The target is a bacterial addiction module antidote protein of the HigA family.

Target sequence: MKMYNPPHPGEIIKGLWLDPMDITVTEAADAMGISRKTLSKIINGKGRVTPQIAVRLSITLGSSPESWLGHQAAWDLWQLEHNRPRINATPLAVSY

Starting nanobody, numbered sequentially along its chain: EVQLVESGGGLVQAGGSLRLSCVASGISISNDFAAWYRQPPGNERDWVATIRDEFTLYADSVKGRFTVSRDNAKNTLYLQMNSLEPEDTATYYCWDITRFIWGQGTLVTVSS

All structures and binding changes described here are computed predictions, not laboratory measurements.

## Design 1: Positions 52, 56, 97 and 100

Computationally, the binder carrying histidine in place of Arg52, tyrosine in place of Thr56, arginine in place of Ile97 and isoleucine in place of Phe100 binds less well than the starting design. Originally, Arg52 in CDR2 hydrogen-bonds to the backbone of target Leu16 and rests against Trp17, while Thr56 only grazes the target. In CDR3, Ile97 meets target His71 and Phe100 meets Gly70. The variant has no reliable pose, so the responsible replacement is unclear.

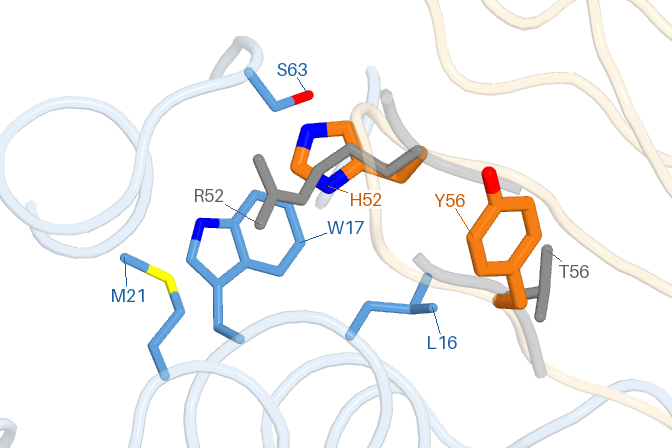
His52 and Tyr56 overlaid on the earlier pose near target Leu16 and Trp17, with old side chains gray, new ones orange and target residues blue. These views use one predicted model apiece and draw its polar contacts as dashes; some don't hold up in repeat predictions, and the text doesn't count them.

## Design 2: Positions 52 and 57

Consider isoleucine in place of Arg52 with glutamine in place of Leu57, which are predicted to worsen binding greatly. Isoleucine cannot supply arginine's hydrogen bond, and glutamine brings a polar amide where leucine lay against target Ile12 and Leu16. Either CDR2 change could matter, but the model cannot place this binder with certainty.

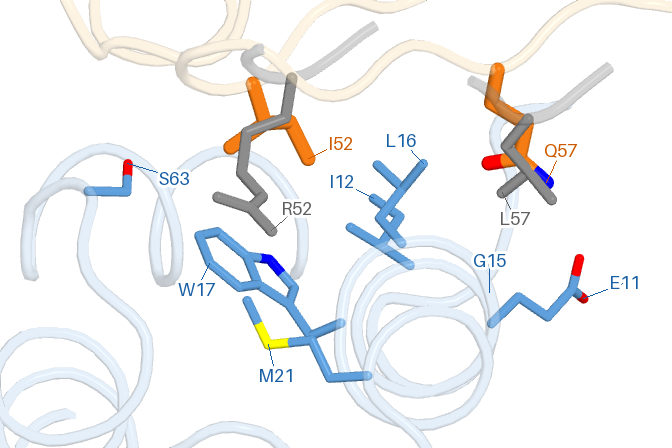
Replacements Ile52 and Gln57 near target Ile12, Leu16 and Trp17.

## Design 3: Position 54

With serine in place of Glu54, predicted binding is essentially unaffected. Neither side chain at this CDR2 position keeps contact with the target, which probably explains the tolerance, although binder Asp32 loses its hydrogen bond to target Ser67. The starting design remains the best design so far.

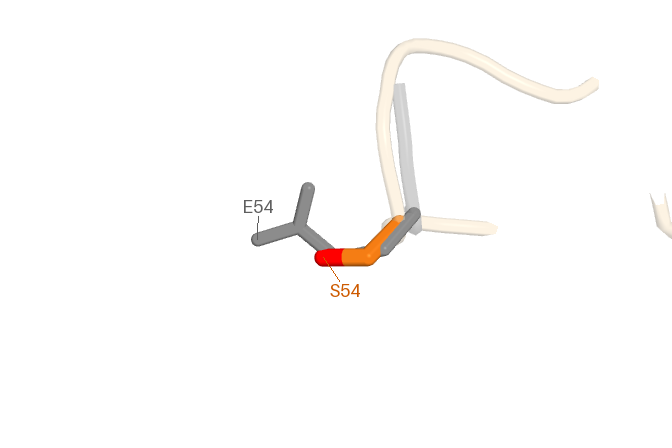
Serine in place of Glu54, with no target residue close enough to draw.

## Design 4: Position 32

Valine in place of Asp32, in CDR1, is predicted to leave binding about the same. Aspartate hydrogen-bonds to target Ser63 and Ser67, whereas valine makes no lasting contact. Binder Phe33 also loses some packing, while Thr50 and Arg52 gain contact with target Leu16. The lost bonds seem dispensable, or are offset by this rearrangement. The replacement is not kept.

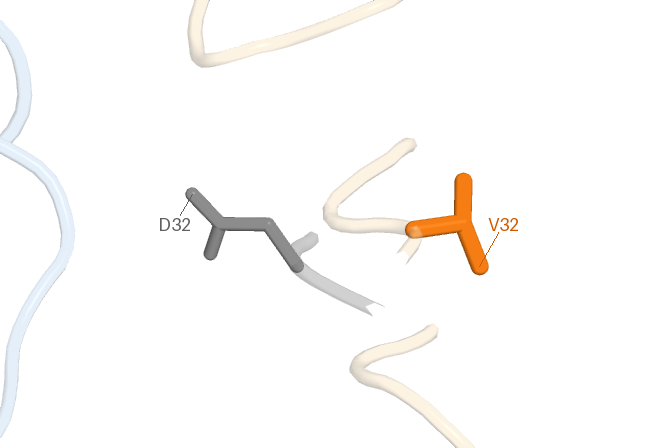
Valine in place of Asp32, with the old binder overlaid on the new pose and no target residue near enough to show.

## Design 5: Position 33

Computationally, the binder carrying aspartate in place of Phe33 binds more favorably than the best design so far. The CDR1 phenylalanine touches target Ile12, Leu16, Trp17, Ser63, Ser67, Trp68 and His71. Aspartate trades this broad packing for hydrogen bonds to Ser67 and His71. Binder Thr50 and Arg52 settle against target Leu16, while binder Asp32 loses its bond to target Ser67. A smaller side chain may let the surfaces fit together better. Asp33 is carried forward.

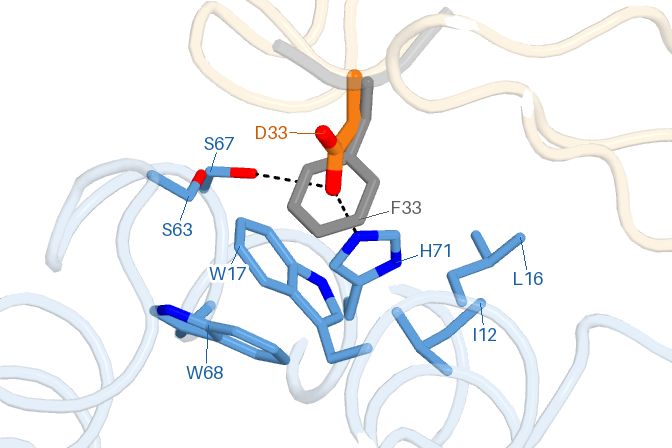
Aspartate in place of Phe33 among target Ile12, Trp17, Ser67 and His71.

## Design 6: Position 57

Consider histidine in place of Leu57, which is expected to worsen binding sharply. Leucine here lies against Glu11 and Leu16 on a target helix, and the variant finds no dependable pose. A flat, polar imidazole is probably a poor substitute for an aliphatic side chain on this surface.

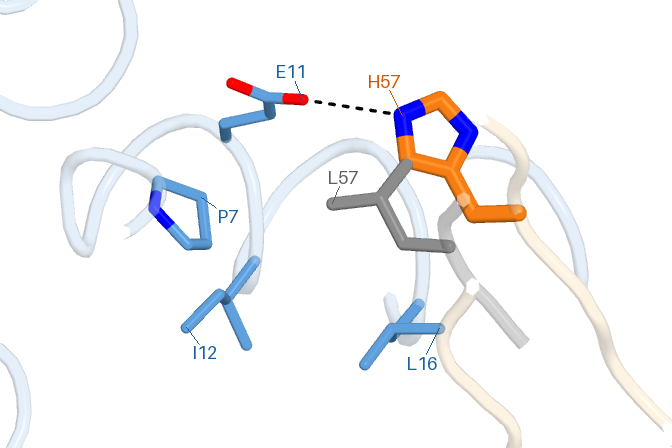
Histidine in place of Leu57 beside target Glu11, Ile12 and Leu16.

## Design 7: Position 98

With aspartate in place of Thr98, modelled binding is worse. The CDR3 threonine touches target Glu66, while aspartate hydrogen-bonds to Ser67. An added hydrogen bond need not be a net gain. In this setting, the new carboxylate may be repelled by target Glu66 or by the binder's own Asp33.

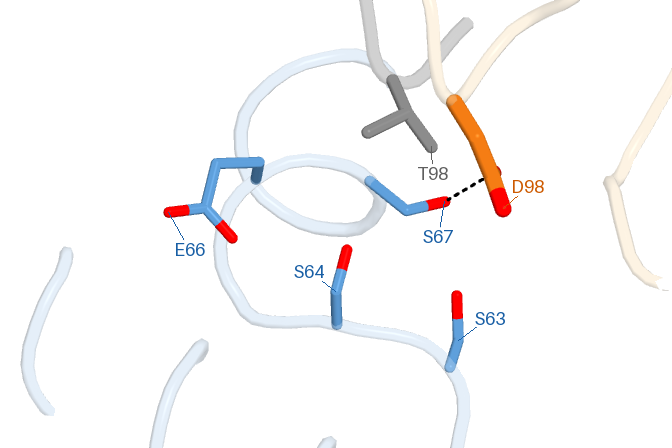
Aspartate in place of Thr98 near target Glu66 and Ser67.

## Design 8: Position 52

Methionine in place of Arg52 is predicted to weaken binding. It packs more widely than arginine, adding target Ile12, Trp68 and His71, but cannot hydrogen-bond to the Leu16 backbone. Binder Thr50 also loses contact with that leucine. Arginine's polar anchor appears to be worth more than the extra packing, and Arg52 stays.

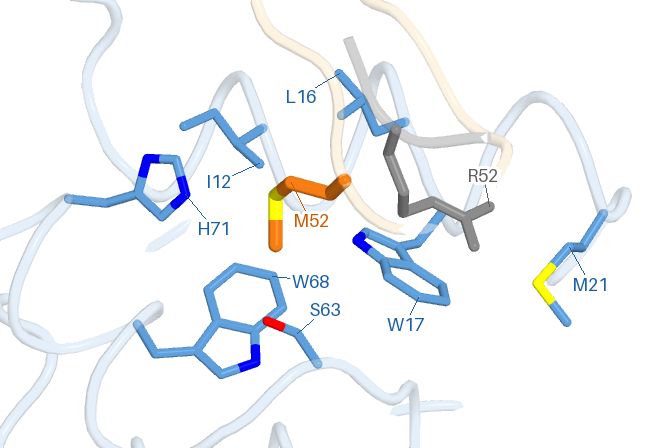
Methionine in place of Arg52 among target Ile12, Leu16, Trp17, Trp68 and His71.

## Design 9: Positions 55 and 97

Computationally, the binder carrying tyrosine in place of Phe55 and threonine in place of Ile97 compares favorably with the best design so far. In CDR2, tyrosine preserves the aromatic contact with target Pro20. In CDR3, threonine retains target Gly70 and His71 and adds Ser67, a polar neighbor that may suit its hydroxyl. Framework Glu44 also reaches target Tyr4. The replacements' contributions cannot be separated, and both are carried forward.

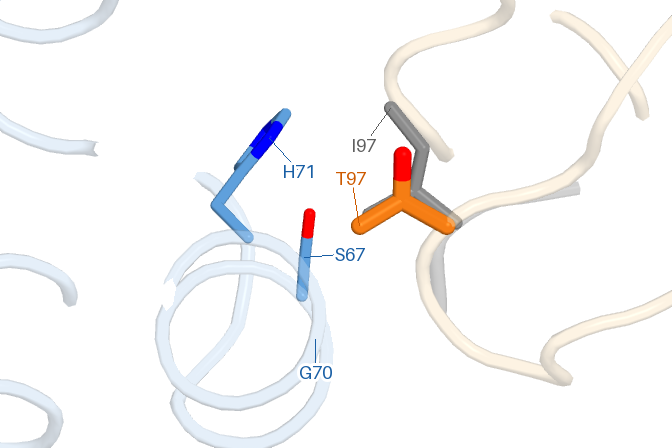
Threonine in place of Ile97 beside target Ser67, Gly70 and His71.

## Design 10: Positions 52, 55, 95 and 100

Consider methionine in place of Arg52, histidine in place of Tyr55, and aspartate in place of both Trp95 and Phe100, which together make predicted binding much worse. Besides removing arginine's hydrogen bond and altering the ring against target Pro20, they put charges on nonpolar surfaces. Trp95 in CDR3 had covered target Met3, and Phe100 had covered Gly70, Ala73, Ala74 and Leu77. No convincing pose emerges to distinguish these effects.

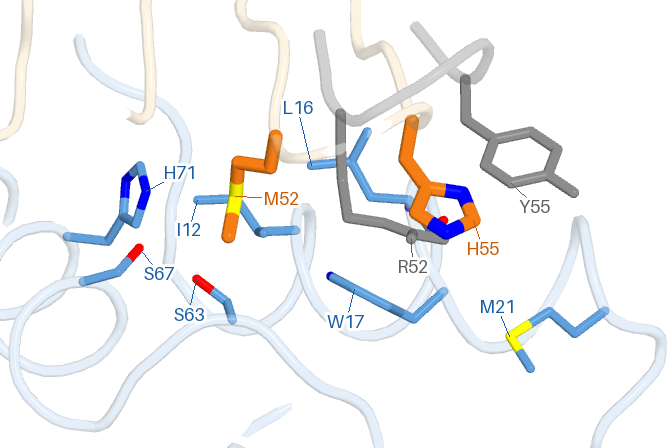
Replacements Met52 and His55, with target residues including Leu16, Trp17 and Met21.

## Design 11: Positions 98 and 100

With aspartate in place of Thr98 and asparagine in place of Phe100, computed binding is far worse. The pair introduces a negative charge where threonine met target Glu66 and removes the ring lying along target Gly70 to Leu77. Both could be costly here, although the variant's placement is too uncertain to tell.

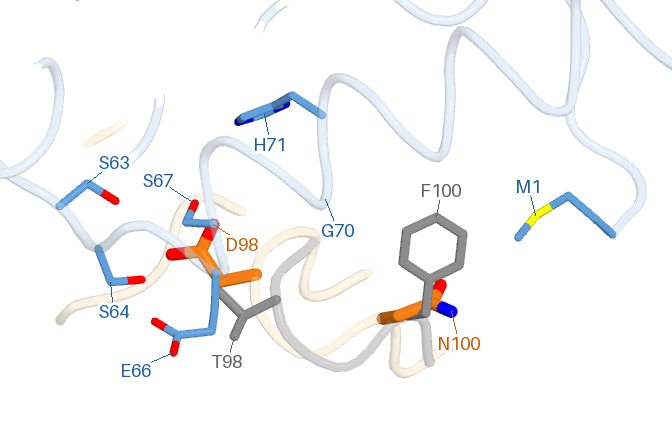
Asp98 and Asn100 overlaid on the earlier pose near target Glu66, Ser67 and Gly70.

## Design 12: Position 98

Aspartate in place of Thr98, now alone in the binder containing Tyr55 and Thr97, is predicted to weaken binding greatly. It again exchanges contact with target Glu66 for a hydrogen bond to Ser67. Packing also loosens elsewhere: binder Thr50, Arg52 and Phe100 lose their side-chain packing with target Ile12, Leu16 and Leu77, respectively. Accommodating the carboxylate among these neighbors seems to disturb the wider interface.

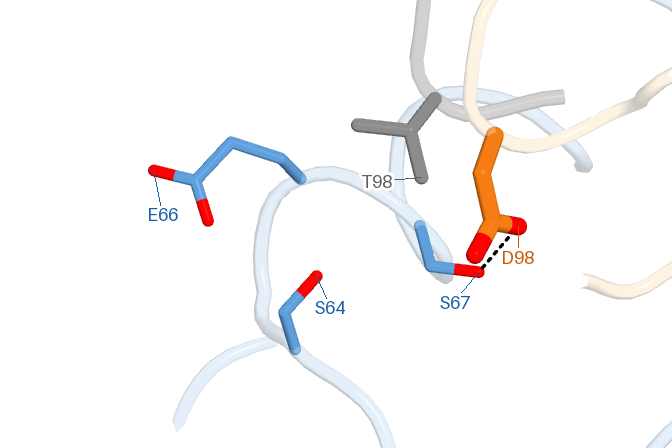
Aspartate in place of Thr98 beside target Ser64, Glu66 and Ser67.

## Design 13: Positions 50, 55, 95 and 100

Computationally, the binder carrying serine in place of Thr50, lysine in place of both Tyr55 and Trp95, and leucine in place of Phe100 binds far less well than the best design so far. Ser50 in CDR2 only brushes target Ile12 and Leu16, where threonine packed. Lys55 still reaches target Pro20, but Lys95 gives up Met3 and Leu100 holds no contact. Framework Trp47 also loses its backbone hydrogen bond with target Tyr4. These combined losses probably explain the decline.

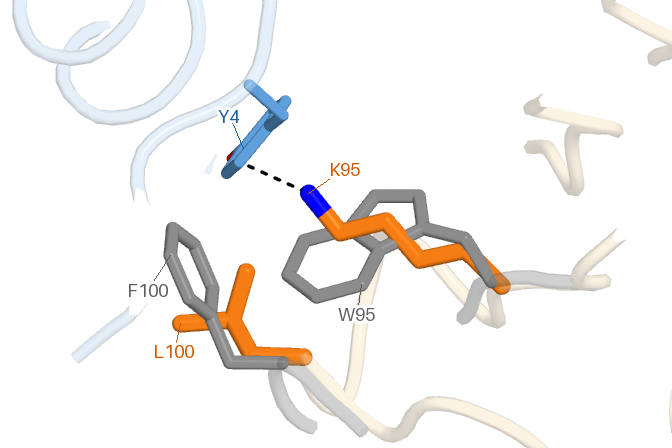
Replacements Leu100 and Lys95 with target Tyr4, the old binder overlaid on the new pose.

## Design 14: Position 57

Consider serine in place of Leu57, which is expected to worsen binding severely. Leucine now spans target Glu11, Ile12, Gly15 and Leu16, and without it the model again fails to settle on a pose. Glutamine, histidine and serine differ in size but are all polar, suggesting that this position needs hydrophobic packing.

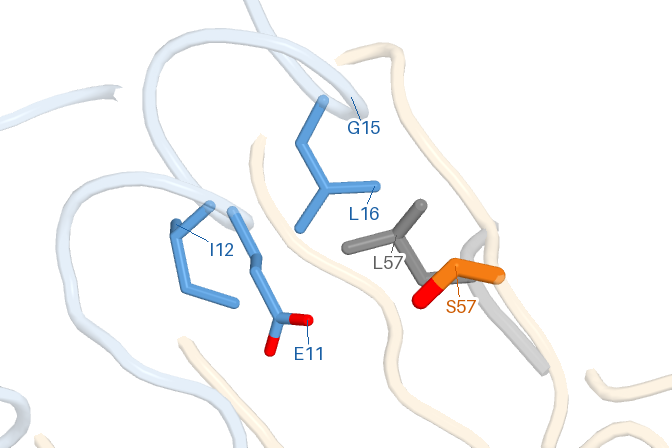
Serine in place of Leu57, overlaid on the earlier pose beside target Glu11, Ile12, Gly15 and Leu16.

## Design 15: Positions 33, 54, 98 and 100

With leucine in place of Asp33, serine in place of Glu54, aspartate in place of Thr98 and asparagine in place of Phe100, predicted binding is better. Leu33 abandons aspartate's hydrogen bond to target His71 and packs against Ile12 and Trp17, with less bulk than the original phenylalanine. Asp98 now hydrogen-bonds to target Ser63, while binder Thr97 bonds to target Ser67. Neither Ser54 nor Asn100 maintains contact, so the packing of Phe100 is lost.

Asp98 and Asn100 fared badly together in design 11, so their context matters. Removing the negative charge at binder position 33 may let Asp98 find a better site, although no design isolates this effect. All four replacements are carried forward.

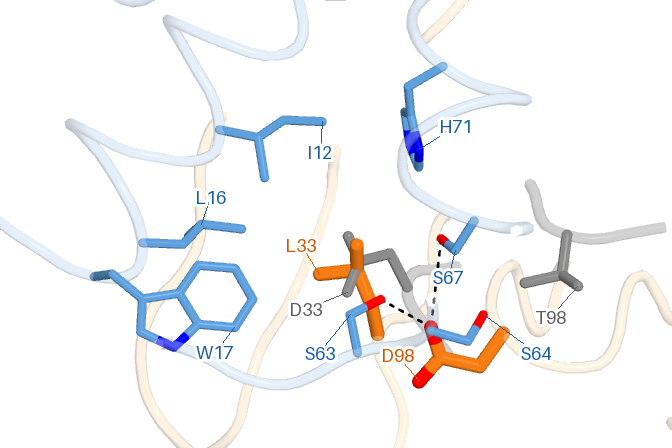
Replacements Leu33 and Asp98 among target Ile12, Trp17, Ser63 and Ser64.

## Design 16: Position 34

Leucine in place of Ala34, in CDR1, is predicted to strengthen binding. Neither residue stays in contact with the target, so the effect is presumably indirect. Binder Leu33 gains contact with target Ser63, and binder Asp98 gains hydrogen bonds to the side chain and backbone of target Ser64. The larger side chain may help position these loops, and it is kept.

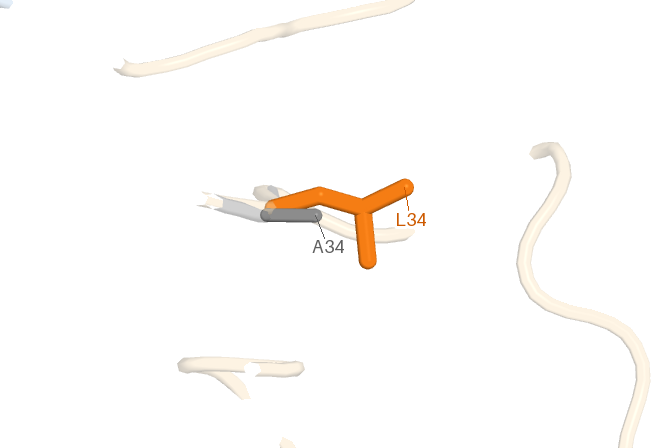
Leucine in place of Ala34, with no target residue within drawing range.

## What the target wants from a binder

Design 16 is the best overall, with a confidently modelled interface and far better predicted binding than the starting nanobody. It carries Leu33, Leu34, Ser54, Tyr55, Thr97, Asp98 and Asn100.

Final sequence: EVQLVESGGGLVQAGGSLRLSCVASGISISNDLLAWYRQPPGNERDWVATIRDSYTLYADSVKGRFTVSRDNAKNTLYLQMNSLEPEDTATYYCWDTDRNIWGQGTLVTVSS

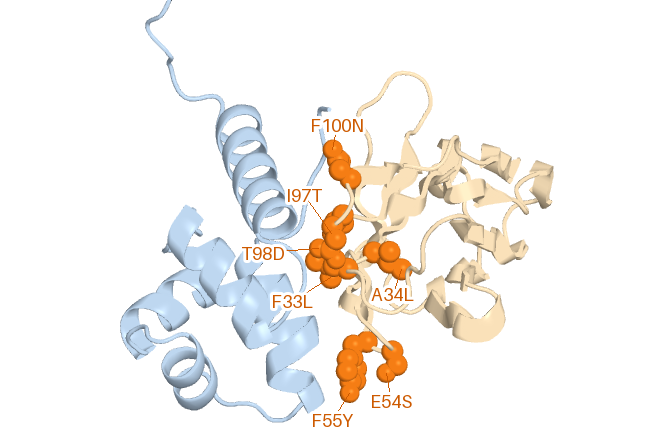
The final complex, with the target pale blue, the binder pale orange and side chains that differ from the start shown as orange spheres.

The predictions favor nonpolar packing on the target's helical patch around Ile12, Leu16 and Trp17, supplied by binder Leu33, Thr50 and especially Leu57. They also favor arginine at 52, which bonds to the target's Leu16 backbone, and an aromatic ring at 55 against target Pro20.

The target's N-terminal segment is held by backbone hydrogen bonds from binder Arg45 and Trp47 to Tyr4, while binder Tyr37, Trp95 and Trp102 cover target Met3. The target's serines take small polar partners: Ser67 pairs with binder Thr97, and Ser63 and Ser64 with Asp98. Behind the interface, leucine is favored over alanine at binder position 34.

The predictions argue against polar residues at binder position 57, giving up Arg52, and placing aspartate at 98 while Asp33 remains. Charged residues at 95 also look risky, although they appear only alongside other replacements.